Side-chain swaps in a nanobody directed at a DUF1937 domain-containing protein

The target, a DUF1937 domain-containing protein from Halodesulfovibrio, had this sequence, which may represent one domain of it: MLNIYLTCPYTYSDKSICREQFDVAAQLASQVIASGELIFSPVLLGHPIILQHTSFPTTSYEEWALSAWEKIRHQAESLHSWADALLVVDLEGTSECTQVQLDIALFRKAEKPVRFVKPTHVQNQLVTLLEELKRSKLSRL

The starting binder, a nanobody (VHH), had this sequence: QVQLQESGGGLVQAGGSLRLSCAASGSTVSNNVTTWYRQAPGKQREWVATMYSESRIDYASSVEGRFTLSRDNAKNTVYLQMNSLKPEDTAVYYCNLIVGYTQYWGQGTQVTVSS

Co-folded model of the target and the binder:
């Protein structure tokens, strides 16, 4: 069983873009779960929480979302050690998202696999990719 | 407090060379990940190179073979040697250091390559 960390760009300052990013992350996470593996993603934890801004009307959305996202990313730090591999959702903006690049850098420093996945060809590529990662993990035991 | 200071930028003719420096204080470069990024006017920030260790360095395909990342642990400084410069290398170059889970950025240094 693999522990998968799924990282994805998340544009909390634009509600329509961040919803699209969340939807792609959720679709990929569902396929990881259906393959019998474990998943964590800061976007999946954070998006529903950030949407609760209407409960805090004296704080601007931008101030709320920034503060909430920073705390969610801080909480996610411990999941780097839990994870066997990093899956990067390859979307517009991934290469310039400094938080995605942080995840990549730290997984590569730890010599853990990093794999990029595009939303358009996910099902067969993801199953094959997860099988490869699982075999690689077993060979180290 | 971790601080990064880039230097070594300037104007150079195409085919020329520059060496950028990133001097760190408040933490060491030897145990941490160092990355160079660049940003041309009106464009998105672009990854250039990352040093994970002295023996594990990755380069963007656009610069591989022309740029070399190195460090001097005694001076706590990372270097980006840029050879065979092209006009498309014109950008502000930023040094990035990851300590734990925190990213630190320098102010940037301008590199301009004239044709």
């Amino acid at each position: 069983m693999l522990n998968i960390y799924l990282t994805c760009p998340y544009t909390y300052s634009d509600k329509s873009i961040c919803r699209e990013q969340f939807d792609v992350a959720a679709q990929l996470a569902s396929q990881v779960i259906a393959s019998g593996e474990l998943i964590f993603s800061p976007v999946l934890l954070g998006h529903p929480i950030i949407l609760q801004h209407t409960s805090f009307p004296t704080t601007s959305y931008e101030e709320w979302a920034l503060s909430a996202w920073e705390k969610i990313r801080h909480q996610a730090e411990s999941l780097h050690s839990w994870a066997d591999a990093l899956l990067v959702v390859d979307l517009e903006g991934t290469s310039e998202c400094t938080q995605v690049q942080l995840d990549i850098a730290l997984f590569r420093k730890a010599e853990k696999p990093v794999r990029f996945v595009k939303p358009t060809h996910v099902q067969n590529q993801l199953v094959t990719l997860l099988e490869e990662l699982k075999r690689s993990k077993l060979s180290r035991l | 407090q971790v601080q990064l200071q880039e230097s070594g930028g300037g104007l150079v003719q195409a085919g020329g060379s520059l060496r950028l420096s990133c001097a760190a204080s408040g933490s060491t470069v030897s145990n941490n990940v160092t990355t160079w990024y660049r940003q041309a006017p009106g464009k998105q920030r672009e990854w250039v190179a990352t040093m994970y260790s002295e023996s594990r360095i990755d380069y963007a395909s656009s610069v591989e073979g022309r740029f070399t990342l190195s460090r001097d642990n005694a001076k706590n400084t990372v270097y980006l040697q840029m050879n065979s410069l092209k006009p498309e290398d014109t950008a502000v170059y930023y040094c990035n250091l990851i300590v734990g889970y925190t990213q630190y950025w320098g102010q940037g240094t301008q590199v301009t390559v004239s044709s």

The site was mostly helical, comprising target E77 and H80 and a surface running from S95 to K109, with E111 in a loop just beyond. All structures were computed, and every ranking reflects the predicted quality of an interface rather than a measurement. Residues are numbered sequentially along each chain, not by an antibody scheme. Each variant was compared with the parent sequence, meaning the best design up to that point.

In the starting model, CDR1 residues N31 and V33 met target K109, while CDR2 residues Y52 and R56 lay around target R108. CDR3 placed I98, Y101 and Q103 against target L102, L106 and their neighbours. From the framework, Q44 touched target E96 and W105 touched target T98.

The first variant combined Y52R and R56Y in CDR2 and ranked far lower. Binder Y52 had rested on target A105, R108 and K109, and R56 had hydrogen-bonded to the backbone of target R108. The variant could not be placed reliably. An arginine at position 52 may have been repelled by the two basic target residues, but the swaps could not be judged separately.

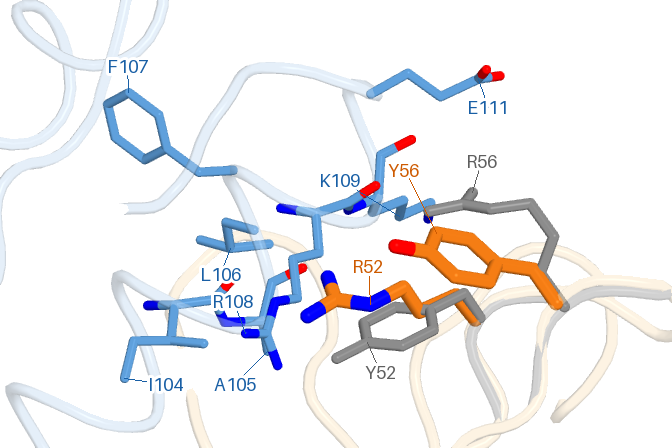
Y52R and R56Y laid onto the earlier pose near target A105, R108, K109 and E111, with old side chains gray, new ones orange and target residues blue. The close-ups each come from a single predicted structure, whose polar contacts are dashed; the text follows the consensus of the predictions, so the two can differ.

Y101N, in CDR3, also ranked far below the parent sequence. The tyrosine had packed against target E77, H80 and L106 and formed a hydrogen bond to the backbone of E77. Asparagine can form hydrogen bonds but is much shorter and has no ring, and lost packing may be why no dependable pose emerged.

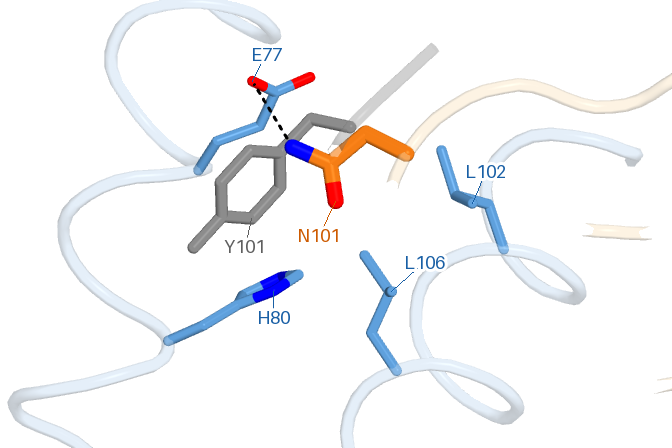
Y101N beside target E77, H80, L102 and L106.

With V33A in CDR1, the rank fell steeply. The valine had leaned on target K109, whose side chain offers a hydrocarbon stem beneath its charged tip. Alanine presumably covered too little of it, although the complex was too uncertain to show this.

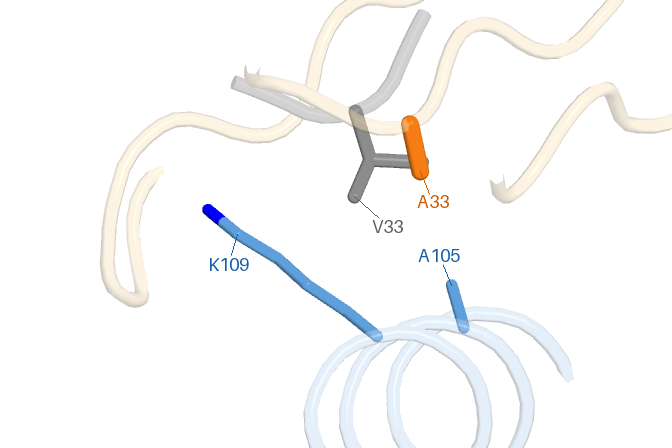
V33A beside target A105 and K109.

N32E in CDR1, together with Y101F in CDR3, ranked higher. Binder N32 had only grazed target K109, whereas the glutamate formed a salt bridge with it. The phenylalanine gave up the hydrogen bond to target E77 but kept the packing on E77, H80 and L106, suggesting that the ring mattered more than the hydroxyl. Neither swap could be credited alone, and both entered the parent sequence.

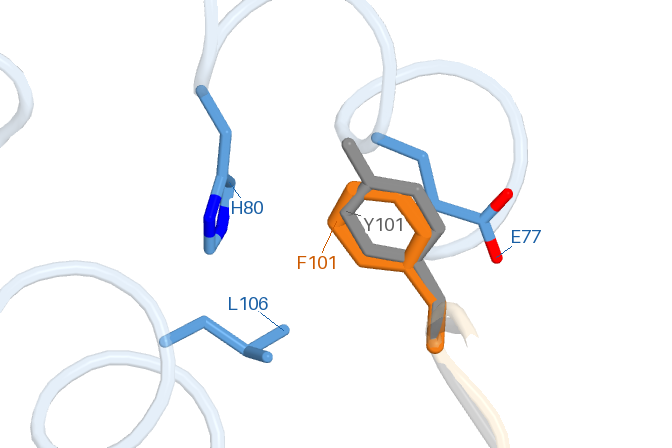
Y101F beside target E77, H80 and L106.

The F101W variant ranked lower. Tryptophan lay against the same target residues as phenylalanine, E77, H80 and L106, but binder I98 lost its contact with target L106. The larger ring system may have fitted only at some cost to the rest of CDR3.

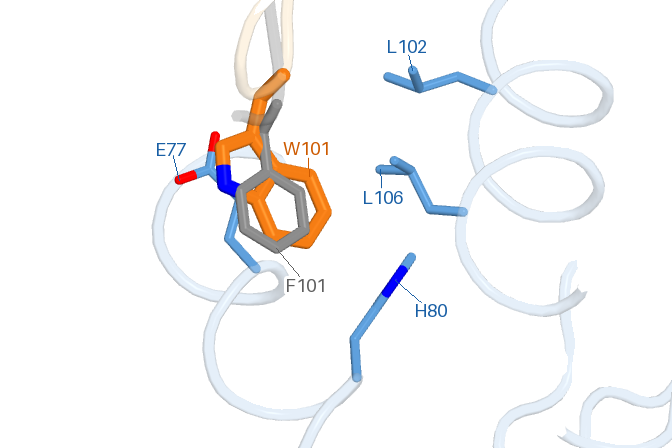
F101W beside target E77, H80, L102 and L106.

F101R ranked far lower and left the binding mode unresolved. Arginine might in principle have paired with target E77, but it replaced a flat, nonpolar ring with a flexible, charged chain. That was probably a poor match for the surface formed with target H80 and L106.

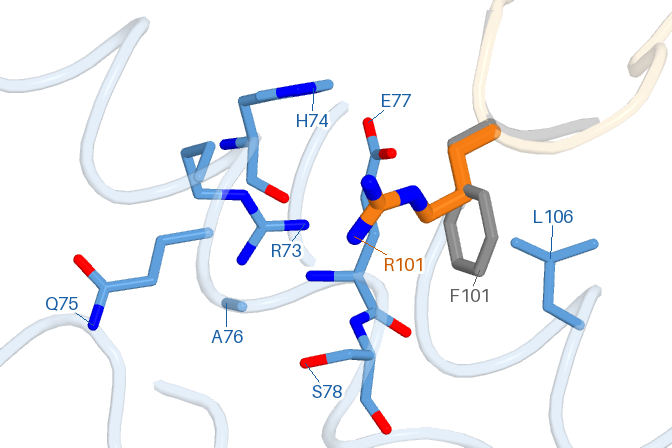
F101R laid onto the earlier pose near target R73, E77 and L106.

A large drop in rank followed R56G in CDR2. Glycine removed the side chain that had reached the backbone of target R108, and the model no longer settled on a trustworthy complex. Losing that reach, or loosening the loop with a glycine, could account for the result.

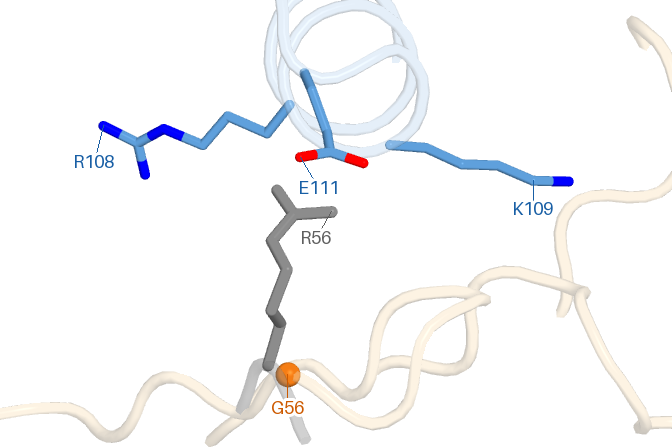
R56G laid onto the earlier pose near target R108, K109 and E111.

Q103Y, at the end of CDR3, ranked much lower. The glutamine had hydrogen-bonded to the backbone of target T98 while lying against target L102. A rigid, bulky tyrosine was unlikely to satisfy both in the same geometry, though there was no reliable pose in which to check.

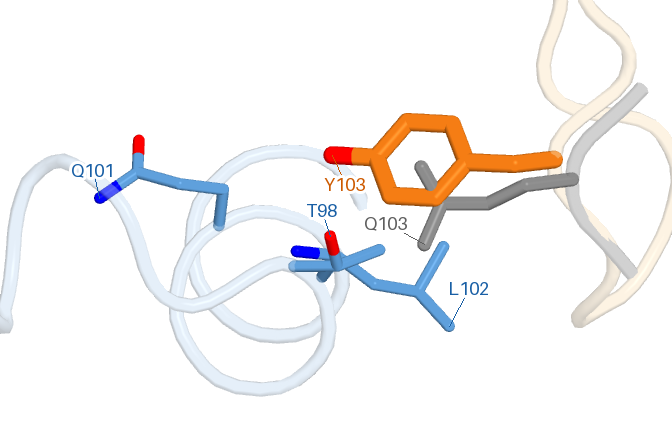
Q103Y beside target T98, Q101 and L102.

F101G placed the design far below the parent sequence. With no side chain at this position, nothing remained to cover target E77, H80 and L106, and CDR3 probably became more flexible as well. The prediction gave no convincing arrangement of the two proteins.

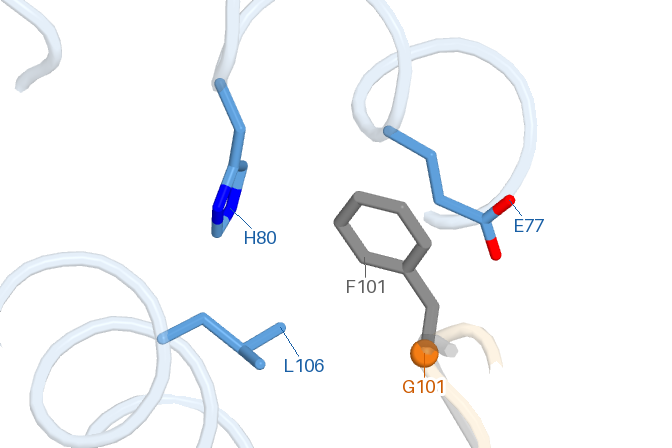
F101G laid onto the earlier pose near target E77, H80 and L106.

F101T likewise ranked far lower, with an uncertain pose. Threonine is short and branches close to the backbone, so it presumably could not span the distance from target L106 to E77 and H80 as the ring had.

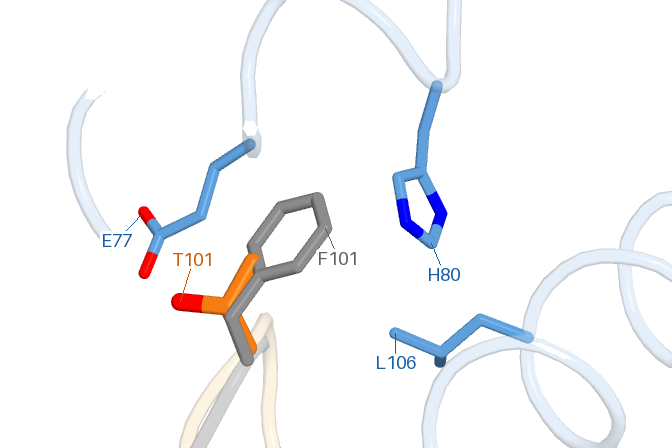
F101T laid onto the earlier pose near target E77, H80 and L106.

The Y52I variant, in CDR2, ranked higher. In the parent sequence the tyrosine had packed on target A105 and R108, whereas the isoleucine packed on R108 and K109. A compact nonpolar group may suit the hydrocarbon stems of these basic residues. Contacts also changed elsewhere: framework Y37 came against target T98, while binder V33 lost its packing on target K109 and binder I98 its packing on target L106. The gain may therefore have involved a resettling of the whole interface. I52 was carried forward.

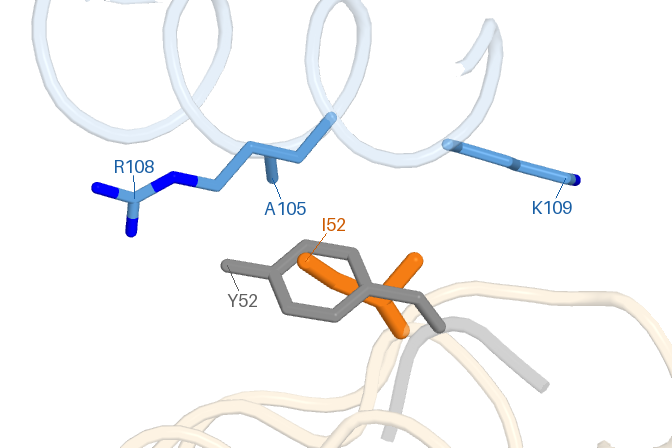
Y52I beside target A105, R108 and K109.

Pairing I52N in CDR2 with G100Y in CDR3 sent the rank far lower. Asparagine put a polar amide where isoleucine had met target R108 and K109, and tyrosine added a large ring where glycine had scarcely reached target L106. Either weaker packing or crowding was plausible, and without a credible pose the two could not be told apart.

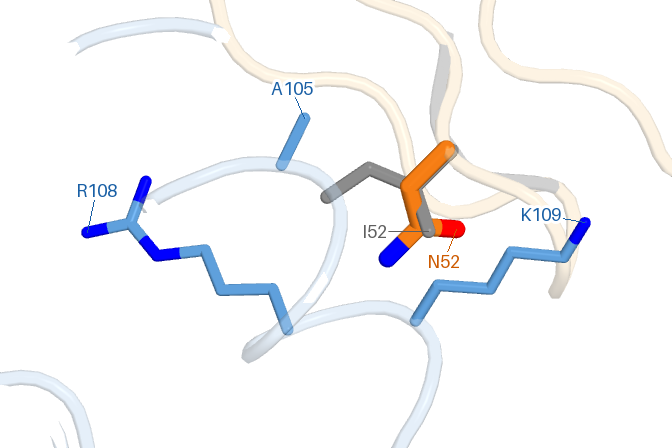
I52N laid onto the earlier pose near target A105, R108 and K109.

A variant carrying I98S and F101M, both in CDR3, ranked lower. The serine still touched target L102, as isoleucine had. The methionine kept target E77 and H80 and reached R73, but no longer packed on L106. Binder V33 and I52 gained contact with target A105, while binder Q103 lost its hydrogen bond to target T98. CDR3 may have gripped the helix less well, though the share due to each swap was unknown.

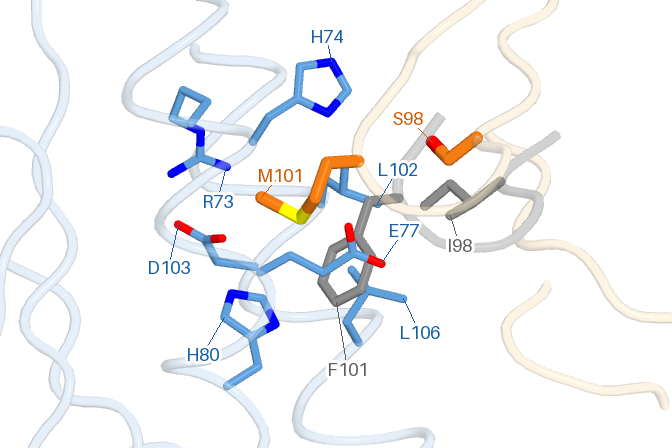
F101M and I98S near target R73, E77, H80, L102 and L106.

G100I with F101Y, again in CDR3, ranked far lower, and its pose was unreliable. Binder G100 had lain at the edge of target L106, next to the ring that covered E77, H80 and L106. Tyrosine had occupied that patch in the starting design, so suspicion fell mainly on the isoleucine, which might have crowded the target or strained a turn needing glycine. It was not tested alone.

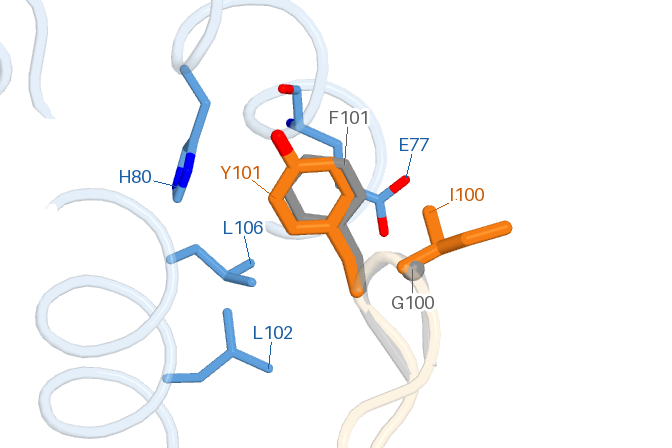
F101Y and G100I laid onto the earlier pose near target E77, H80, L102 and L106.

R56K in CDR2 ranked above the parent sequence. By this stage the binder's arginine sat close to the like charge of target R108. Lysine instead hydrogen-bonded to the backbone of R108 and formed a salt bridge with target E111. The charge was unchanged, so the benefit probably came from where the smaller amino group could sit. K56 joined the parent sequence.

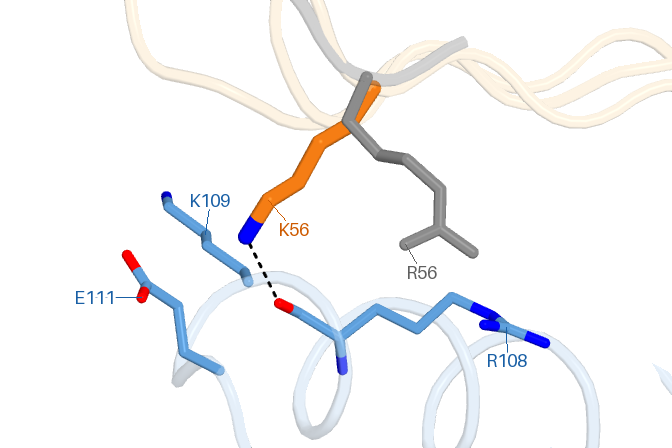
R56K beside target R108, K109 and E111.

The rank was far lower for F101L in CDR3, which yielded no well-defined complex. Leucine is nonpolar like phenylalanine but shorter and not flat. Hydrophobicity alone thus seemed insufficient for the patch at target E77, H80 and L106, which apparently called for reach and shape as well.

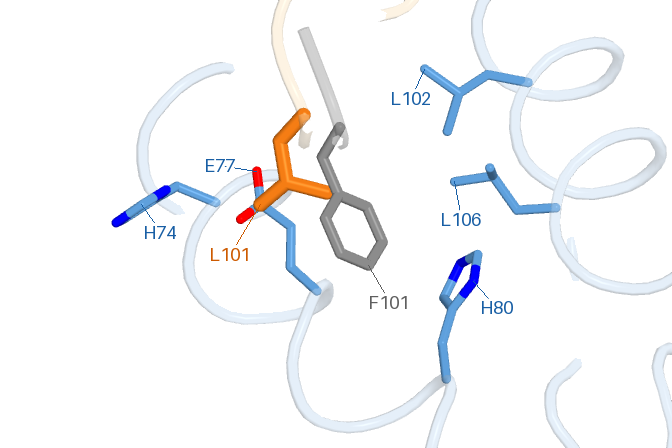
F101L laid onto the earlier pose near target E77, H80, L102 and L106.

T50Y, in CDR2, ranked much lower. The threonine had made only glancing contact with target A105, whereas the tyrosine hydrogen-bonded to target R108. Binder V33 regained target K109 and binder I98 regained target L106, but binder K56 lost its hydrogen bond to the R108 backbone. The ring may have disturbed the seating of CDR2, although the contacts did not explain so large a fall.

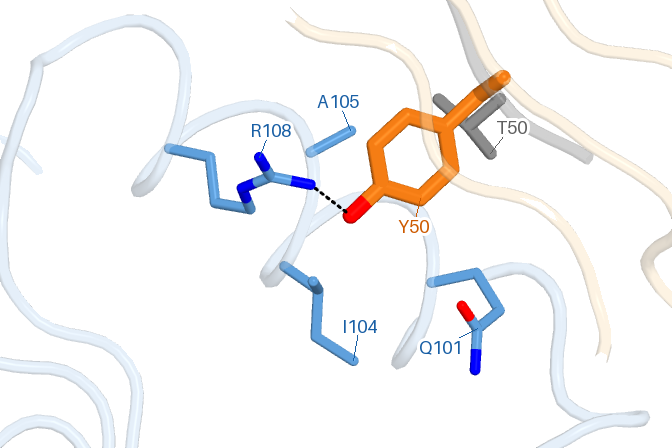
T50Y beside target Q101, I104, A105 and R108.

T50G also ranked far lower. The slight contact with target A105 disappeared, nothing steady replaced it, and the pose shifted. Since both enlarging and removing this side chain were costly, threonine may have served mainly to support the local shape of the nanobody.

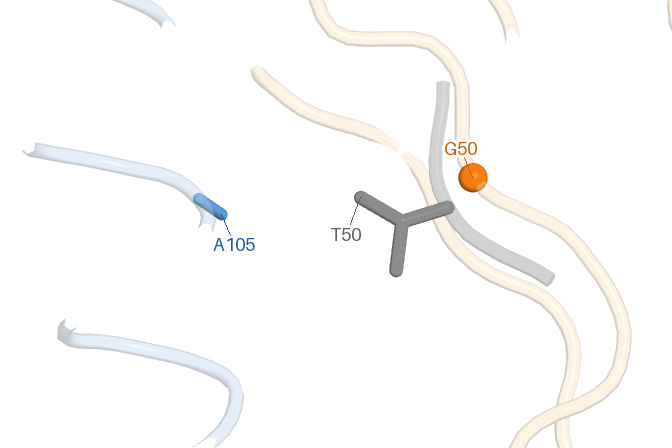
T50G beside target A105.

The best design overall carried N32E, Y52I, R56K and Y101F. It ranked far higher than the starting nanobody, and its interface was predicted with moderate confidence. Its sequence was: QVQLQESGGGLVQAGGSLRLSCAASGSTVSNEVTTWYRQAPGKQREWVATMISESKIDYASSVEGRFTLSRDNAKNTVYLQMNSLKPEDTAVYYCNLIVGFTQYWGQGTQVTVSS

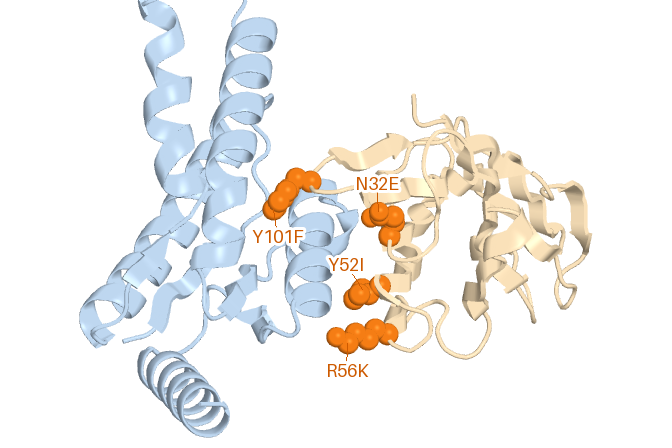
The whole final complex, with the target pale blue, the binder pale orange and the side chains that differ from the start as orange spheres.

At the basic end of the site, the predictions favored a compact nonpolar residue at binder position 52, where isoleucine lay on target A105, R108 and K109 in the final model. They favored lysine at position 56, reaching the R108 backbone and target E111. Binder D58 formed a salt bridge with target R108, and binder N31 made a backbone hydrogen bond to target K109. E32 was retained, but its salt bridge was not among the final contacts and its own contribution remained uncertain.

Elsewhere, the predictions favored a six-membered aromatic ring at binder position 101, covering target E77, H80 and L106, with phenylalanine in the best design. They favored keeping glutamine at binder position 103, bonded to the backbone of target T98 and sharing target L102 with binder I98. Framework residues Y37, W47 and W105, which were never varied, completed the packing on target T98 and Q101.

The predictions argued against small, charged or aliphatic side chains at binder position 101, and less strongly against tryptophan there. They also disfavored alanine at 33, glycine at 56, tyrosine at 103, and either tyrosine or glycine at 50. Polar residues at 52 and bulky ones at 100 appeared only in paired swaps that ranked far lower, so the case for avoiding them was more tentative.